# Design review: a minibinder against a MaoC-like domain

The binder covered a surface where a β-strand of the target runs beside several helical segments, with hydrophobic side chains in the middle and charged ones around the rim. The target was a MaoC-like domain-containing protein from Chloroflexota, and the sequence used may represent one domain of it. All structures and binding changes described here were predicted by computation, not observed in experiments.

Target sequence: MVIIMKTKLEIIITQKMIDDYAEASKDYNPIHIDEEFAKKSIFKSRIAHGMLTLSIVMEFLYKNLNSEWYRSSTLETRFKNPVYPNEKLIIEYDLNKLSKNNKIIVKCHKENGDEILTTILVL

Starting binder, 69 residues: MKDYETFLNSAKVLVKEFGKPIKSFKKLSVNEKGDIEAVAEIDIKGKPTLLTITLRPDGSIGIELEELN

Predicted complex (target, then binder):
């Protein structure tokens, strides 16, 4: 018998969060923090650091996955699309796959379905 | 590359999600394929854990966690 459990997190990344991350990481690339610079870029707006989004995914896993994955595991992450300030992101995983093949696929996507990143966790 | 310090600092921020500081930094290196690898020992609930973060030229990120005994 298969028990399917899904945990989902919805979060909004604000410019304040991006600015705070820039300070903490010392990644001050103007594409993240300088509105005038970012308006001239191909993104036409400031964007979040990819590592900020990944850190949110890892915090979600740490708090919400019933596993001590953080003691022995691998995570492989591929980034697809940028995150703009004040967009709602959806992070979700499928715990049923853990019991079958020791892999968890974690996806972060926008409300419209656009993928932001995919992380594969292998225990 | 002159952004190695930025990558290392991002790794340190990522580790703080587990609530513990990096105990020691083991190495920062660039391999033949251009991968940037940062290796650190972190303390998770009193147990040392080896954290390896790899930034690849295509922009993908690998993270490996191994409990030390």
């Amino acid at each position: 018998m298969v028990i399917i459990m899904k945990t989902k997190l919805e979060i909004i990344i604000t410019q304040k969060m991006i600015d705070d991350y820039a300070e903490a990481s010392k990644d001050y690339n103007p594409i993240h923090i300088d509105e005038e610079f970012a308006k001239k870029s191909i993104f036409k707006s400031r964007i979040a650091h990819g590592m900020l989004t990944l850190s949110i995914v890892m915090e979600f896993l740490y708090k919400n996955l019933n596993s001590e994955w953080y003691r022995s595991s691998t995570l492989e992450t591929r980034f697809k699309n940028p995150v703009y300030p004040n967009e709602k992101l959806i992070i979700e995983y499928d715990l049923n796959k853990l019991s079958k093949n020791n892999k968890i696929i974690v996806k972060c996507h926008k409300e419209n379905g656009d993928e932001i990143l995919t992380t594969i966790l292998v225990l | 590359m002159k952004d190695y310090e930025t990558f290392l600092n991002s790794a340190k921020v990522l580790v703080k999600e587990f609530g513990k500081p990096i105990k020691s930094f083991k190495k920062l290196s660039v391999n033949e394929k251009g991968d940037i690898e940062a290796v650190a020992e972190i303390d998770i609930k009193g147990k040392p854990t080896l954290l390896t973060i790899t930034l690849r030229p295509d922009g993908s990120i690998g993270i490996e966690l191994e409990e030390l005994n």

In the starting model, the binder's first helix lay across target residues including Tyr21, Ser25, Met51 and Met58. Its fourth strand paired with the target backbone at Ser73, Leu75 and Thr77. Each candidate was made from the best design so far, the incumbent, and compared with it.

## 1. Binder position 47

With tyrosine in place of Lys47, on the third strand, the modelled interface improved. Both side chains rested against target Arg71, but an aromatic ring probably suits a guanidinium group better than another positive charge does. The gain came although binder Ile44 and Lys45 lost hydrogen bonds to target Arg71 and Tyr70, respectively. Tyr47 was carried forward.

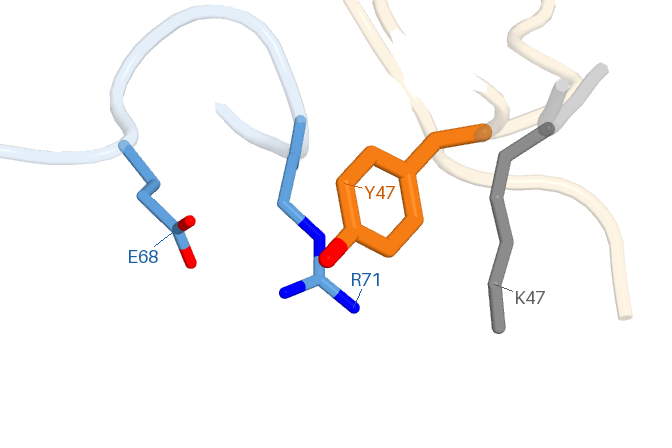
Tyrosine (orange) in place of Lys47 (gray), with target Glu68 and Arg71 in blue. Each close-up shows one of several predicted models, with close polar atoms joined by dashes; the text follows the consensus of the predictions, so the two can differ.

## 2. Binder positions 6, 17, 18 and 62

This candidate had isoleucine in place of Thr6, lysine in place of Glu17 and methionine in place of Phe18 on the first helix, plus leucine in place of Gly62 on the fourth strand. The modelled interface improved.

Glu17 had put a negative charge near target Glu59, whereas Lys17 formed a salt bridge with it and touched target Ser55. Met18 kept the phenylalanine's contact with target Met58 but not those with Tyr62 and Trp69. Leu62 leaned on target Glu76, which glycine had only grazed, and Ile6 stayed against target Asp27. The charge reversal is a plausible contributor, though it was not isolated. All four edits were kept.

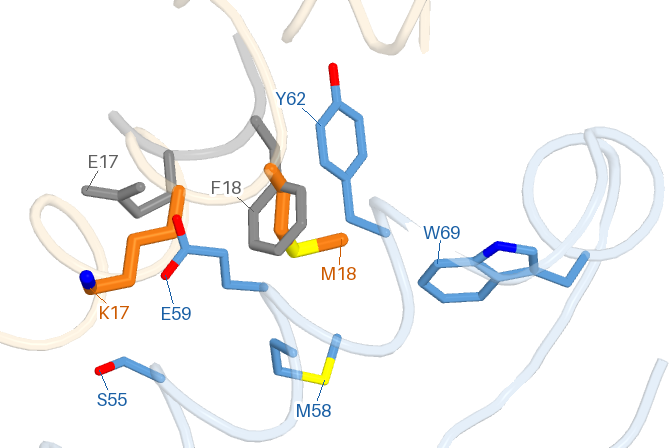
Methionine in place of Phe18 and lysine in place of Glu17, with target Ser55, Met58, Glu59, Tyr62 and Trp69.

## 3. Binder positions 9, 10, 14 and 45

Histidine in place of Asn9, glutamate in place of Ser10, and tryptophan in place of both Leu14 and Lys45 made the modelled interface deteriorate sharply.

On the helix, His9 lost the hydrogen bond to the backbone of target Ser25. Glu10 lost the one to target Tyr21 and brought a like charge near target Asp27. Trp14 exchanged contact with target Leu54 for Met51 and Ser55, perhaps being too bulky to sit as leucine had. In the loop, Trp45 stayed against target Tyr62 and Tyr70 but no longer hydrogen-bonded to Tyr70. Any of these could have contributed, and none was kept.

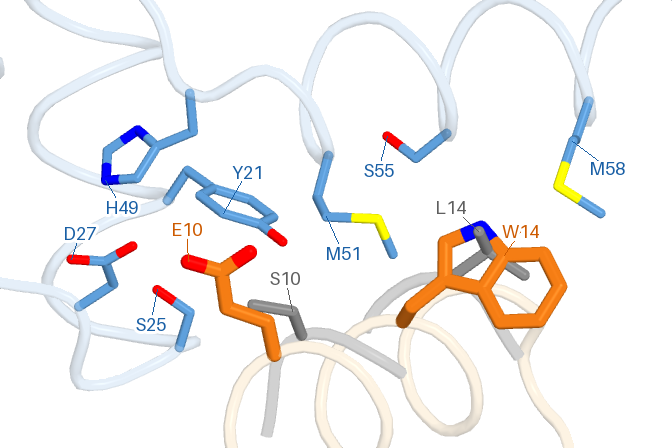
Glutamate in place of Ser10 and tryptophan in place of Leu14, with target residues including Tyr21, Asp27, Met51 and Met58.

## 4. Binder positions 13 and 20

Isoleucine in place of Val13, together with methionine in place of Lys20, improved the modelled interface. Ile13 met the same target residues as valine, Tyr21, Ala24 and Ser25, with a larger side chain. Lys20, in a loop, had made no lasting contact, while Met20 reached target Tyr62 and Tyr70. Binder Met18 also met Tyr62, as Ile44 and Lys45 left it. Better hydrophobic coverage at either site could explain the gain, and both edits joined the incumbent.

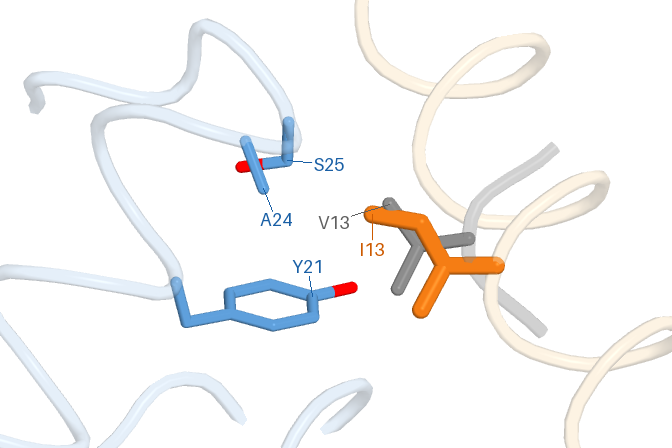
Isoleucine in place of Val13, with target Tyr21, Ala24 and Ser25.

## 5. Binder positions 65 and 67

With histidine in place of Leu65 and asparagine in place of Glu67, both on the fourth strand, the modelled interface deteriorated. Strand pairing survived, and His65 added hydrogen bonds to target Tyr62 and Ser73. Asn67, however, lost the salt bridge to target Arg71 and a backbone hydrogen bond to Ser72. Those losses, or the cost of burying a polar histidine, may have outweighed the new bonds. The incumbent stayed.

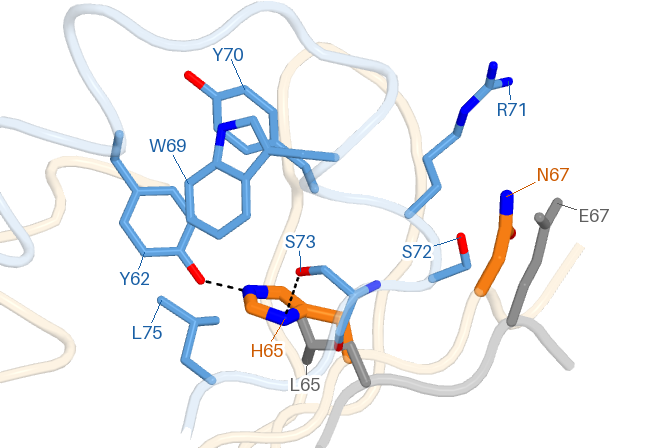
Histidine in place of Leu65 and asparagine in place of Glu67, with target residues including Tyr62, Tyr70, Arg71 and Ser73.

## 6. Binder position 1

Glutamine in place of Met1 left the modelled interface essentially unchanged. Neither version of the N-terminal residue held any steady contact with the target, and the edit was dropped.

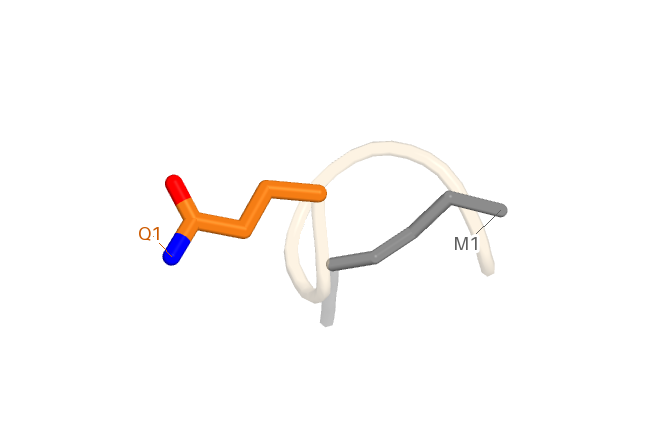
Glutamine in place of Met1, with no target residue near enough to draw.

## 7. Binder positions 17 and 44

This candidate put histidine in place of both Lys17 and Ile44, and the modelled interface held level. His17 still touched target Ser55 and Glu59, without the salt bridge. His44, on the second strand, kept target Tyr70 but lost Arg71, and binder Met18 and Met20 lost their tyrosine contacts. The contacts did not explain why this cost so little, but the salt bridge appeared dispensable in this combination. Neither edit was adopted.

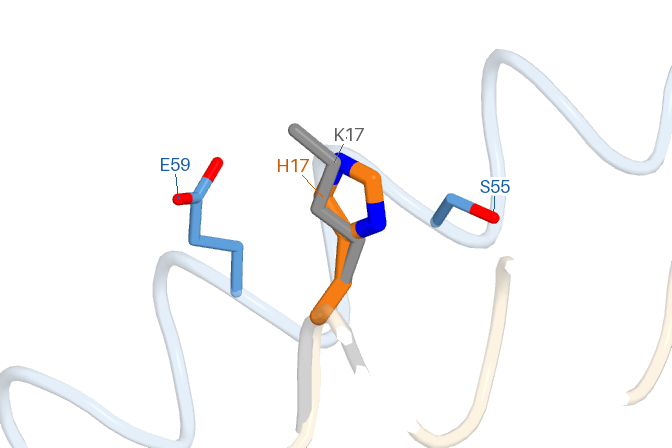
Histidine in place of Lys17, with target Ser55 and Glu59.

## 8. Binder position 10

Aspartate in place of Ser10 made little difference to the modelled interface. Asp10 preserved the hydrogen bond to target Tyr21 and the contact with Met51, despite sitting near target Asp27. A negative charge here therefore seemed insufficient to explain candidate 3, whose longer glutamate had also lost the hydrogen bond. Serine was retained.

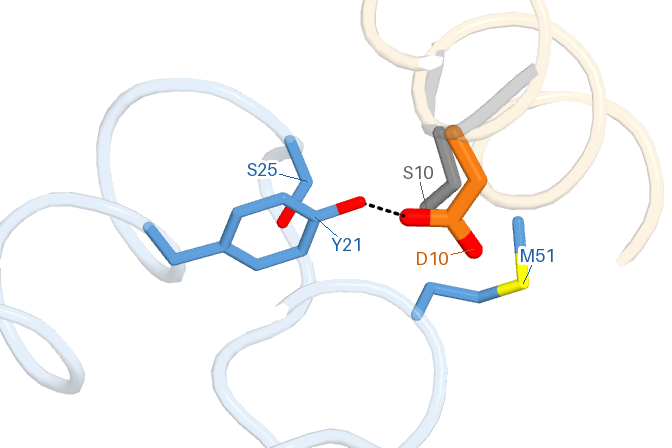
Aspartate in place of Ser10, with target Tyr21, Ser25 and Met51.

## 9. Binder position 24

With glutamate in place of Ser24, the modelled interface stayed about the same. This loop position did not steadily engage the target with either side chain, and the incumbent stood.

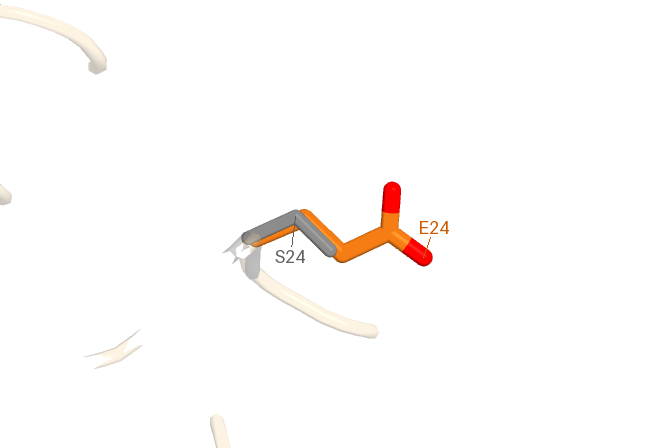
Glutamate in place of Ser24, with no target residue close enough to show.

## 10. Binder position 44

Valine in place of Ile44 caused the modelled interface to deteriorate. The shorter side chain still reached target Tyr70 but not Arg71. Binder Met18 also lost target Tyr62, and binder Glu67 its hydrogen bond to Ser72. New contacts along the fourth strand did not compensate. Since histidine had also lost Arg71 in candidate 7 without a net penalty, side-chain size may have mattered more than that particular contact. Ile44 remained.

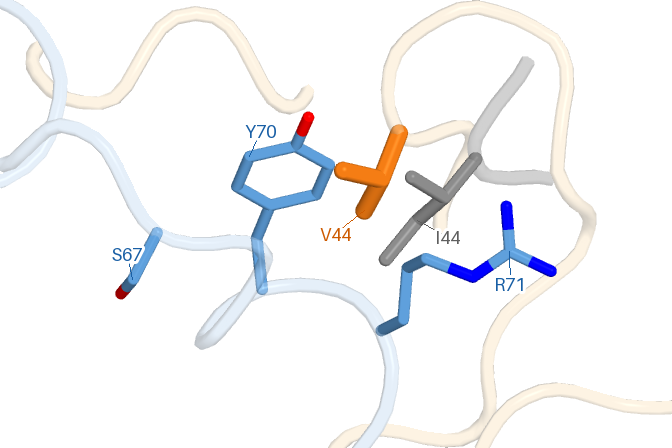
Valine in place of Ile44, with target Ser67, Tyr70 and Arg71.

## 11. Binder positions 14, 62, 65 and 67

The edits were glycine in place of Leu14, valine in place of Leu62, arginine in place of Leu65 and alanine in place of Glu67. The modelled interface deteriorated severely.

Leu14 had nestled among target Met51, Leu54, Ser55 and Met58. Glycine, which also tends to destabilize helices, left that patch almost untouched. Arg65 made new hydrogen bonds but lost backbone pairing with target Ser73, and Ala67 let go of target Arg71 and Ser72. Val62 still met target Glu76. The helix and the strand were probably weakened together, and the candidate was discarded.

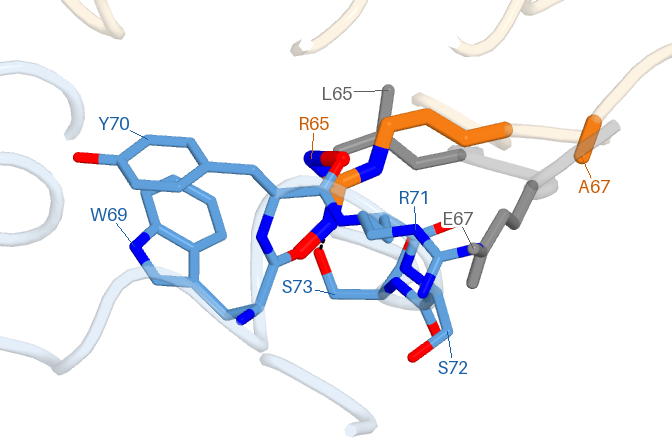
Arginine in place of Leu65 and alanine in place of Glu67, with target Trp69 through Ser73.

## 12. Binder positions 6 and 47

Tyrosine in place of Ile6 was combined with tryptophan in place of Tyr47, and the modelled interface deteriorated. Tyr6 lay against target Lys26 instead of Asp27, while Trp47 remained on target Arg71. Either larger side chain may have fitted less well, but the contacts did not show which. Both were set aside.

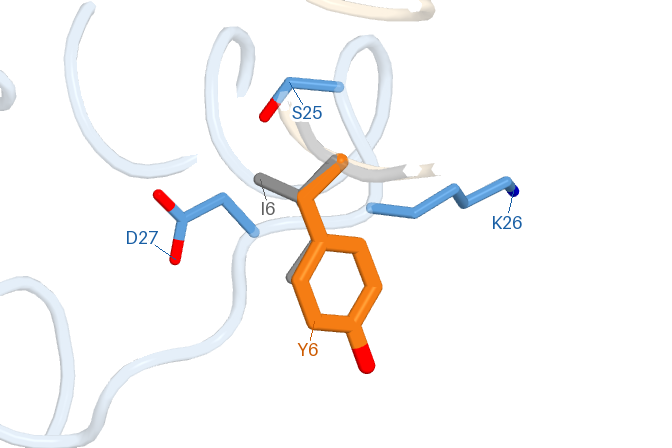
Tyrosine in place of Ile6, with target Ser25, Lys26 and Asp27.

## 13. Binder position 61

Leucine in place of Ile61 left the modelled interface much as it was. Backbone pairing with target Thr77 and contact with Met51 persisted. Contact with target Leu54 disappeared, while binder Leu62 picked up target Thr74. The site seemed to accept either branched shape, and isoleucine stayed.

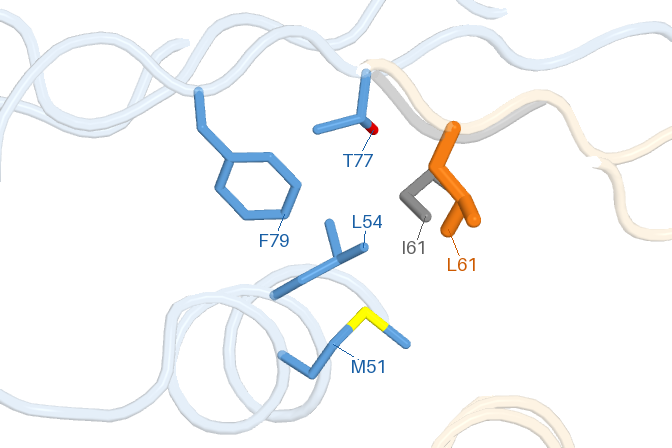
Leucine in place of Ile61, with target Met51, Leu54, Thr77 and Phe79.

## 14. Binder positions 44 and 47

With valine in place of Ile44 and lysine in place of Tyr47, the modelled interface deteriorated. Both positions lost target Arg71, leaving Lys47 without a steady partner. This was consistent with candidate 1, but valine alone had already been harmful, so the lysine's share was uncertain. The incumbent was unchanged.

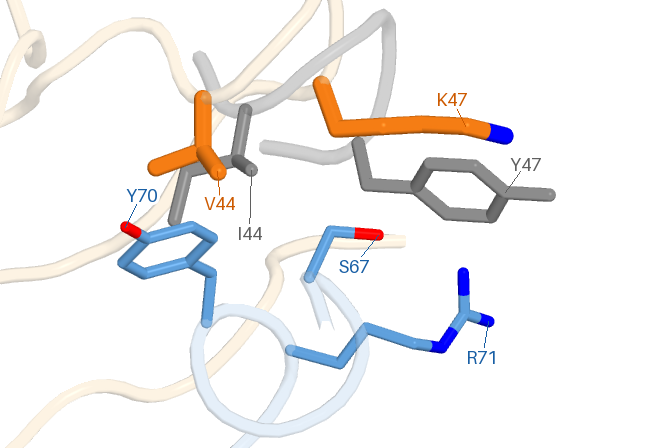
Valine in place of Ile44 and lysine in place of Tyr47, with target Ser67, Tyr70 and Arg71.

## 15. Binder positions 6 and 65

Lysine in place of Ile6 and phenylalanine in place of Leu65 brought a deterioration of the modelled interface. Lys6 gained a salt bridge to target Asp27, and Phe65 added target Met58, Trp69 and Leu75 to the existing Tyr70 contact. However, binder Met20, Ile44 and Glu67 lost contacts with target Tyr70, Arg71 and Ser72, respectively. The larger ring may have displaced its neighbours, although the lysine could not be excluded as a cause. Neither edit was kept.

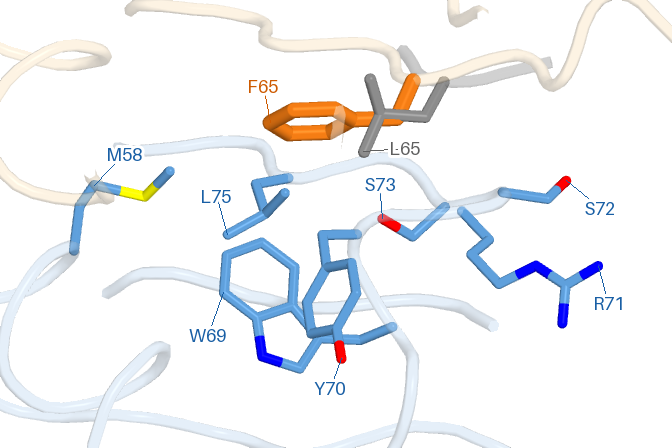
Phenylalanine in place of Leu65, with target residues including Met58, Trp69, Tyr70 and Leu75.

## 16. Binder positions 6 and 56

Given phenylalanine in place of Ile6 and proline in place of Arg56, the modelled interface deteriorated greatly. Phe6 touched target Lys26 as well as Asp27. Pro56 gave up the salt bridge to target Glu76, though it also removed a like charge near Arg78. Proline lacks a backbone amide hydrogen and may have distorted the third strand, but its effect was not isolated. The candidate was rejected.

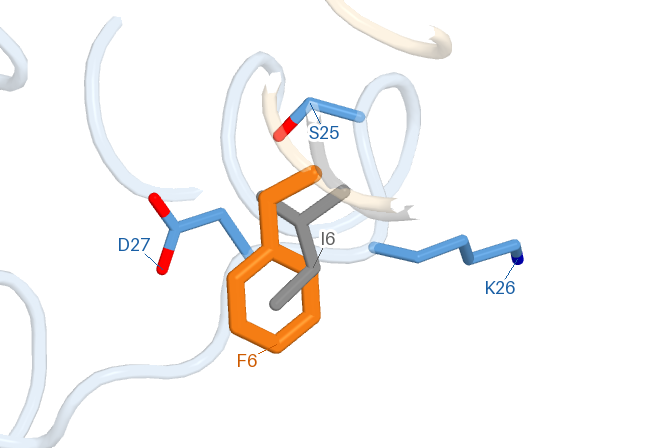
Phenylalanine in place of Ile6, with target Ser25, Lys26 and Asp27.

## 17. Binder position 62

Isoleucine in place of Leu62 produced no appreciable change in the modelled interface. Both isomers rested on target Glu76, and leucine was retained.

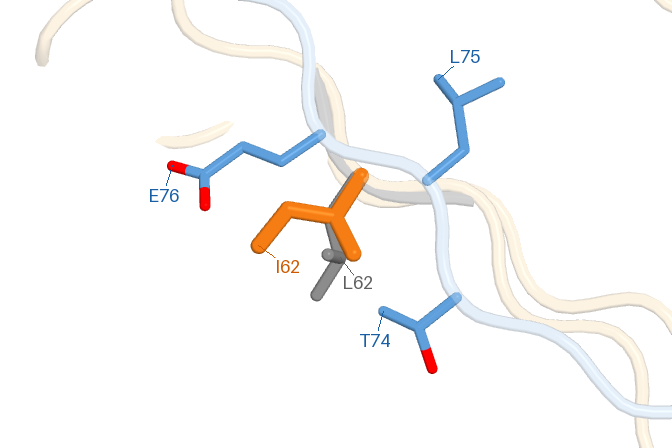
Isoleucine in place of Leu62, with target Thr74, Leu75 and Glu76.

## The resulting design

Candidate 4 was the best overall, carrying Ile6, Ile13, Lys17, Met18, Met20, Tyr47 and Leu62. Its modelled interface was greatly improved over the start and was predicted with confidence.

Final binder: MKDYEIFLNSAKILVKKMGMPIKSFKKLSVNEKGDIEAVAEIDIKGYPTLLTITLRPDGSILIELEELN

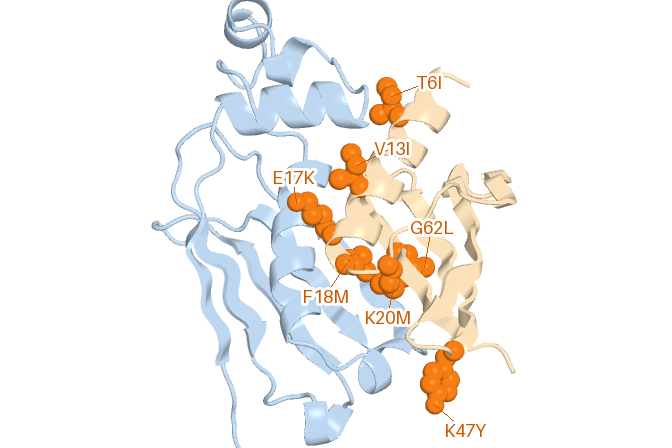
The final complex, with the target pale blue, the binder pale orange and side chains that differ from the start as orange spheres.

## What this target wants from a binder

On the binder's helix, the predictions favored aliphatic side chains, with Leu14 against target Met51, Leu54 and Met58, and Ile13 against target Tyr21 and Ala24. Beside them, binder Asn9 and a short polar residue at position 10 supplied hydrogen bonds. Lysine or histidine at 17 was compatible with target Glu59, and methionines at 18 and 20 covered target Met58, Tyr62 and Tyr70. Most of these preferences rested on grouped edits.

The favored fourth strand paired with the target backbone through positions 61, 63, 65 and 67, with leucine or isoleucine at the first three. Around target Arg71, single edits supported tyrosine over lysine at binder position 47 and isoleucine over valine at 44. Binder Glu67, Arg56 and Asp58 made salt bridges to target Arg71, Glu76 and Arg78, respectively, although Asp58, like Ile63, was never varied.

The predictions disfavored combinations containing glycine or tryptophan at binder position 14, proline at 56, an aromatic residue or lysine at 6, or the replacements tried for Leu65 and Glu67. Several of these added contacts and still fared worse, so the safer predicted course was to preserve the strand pairing, the aliphatic centre and the side chains surrounding target Arg71.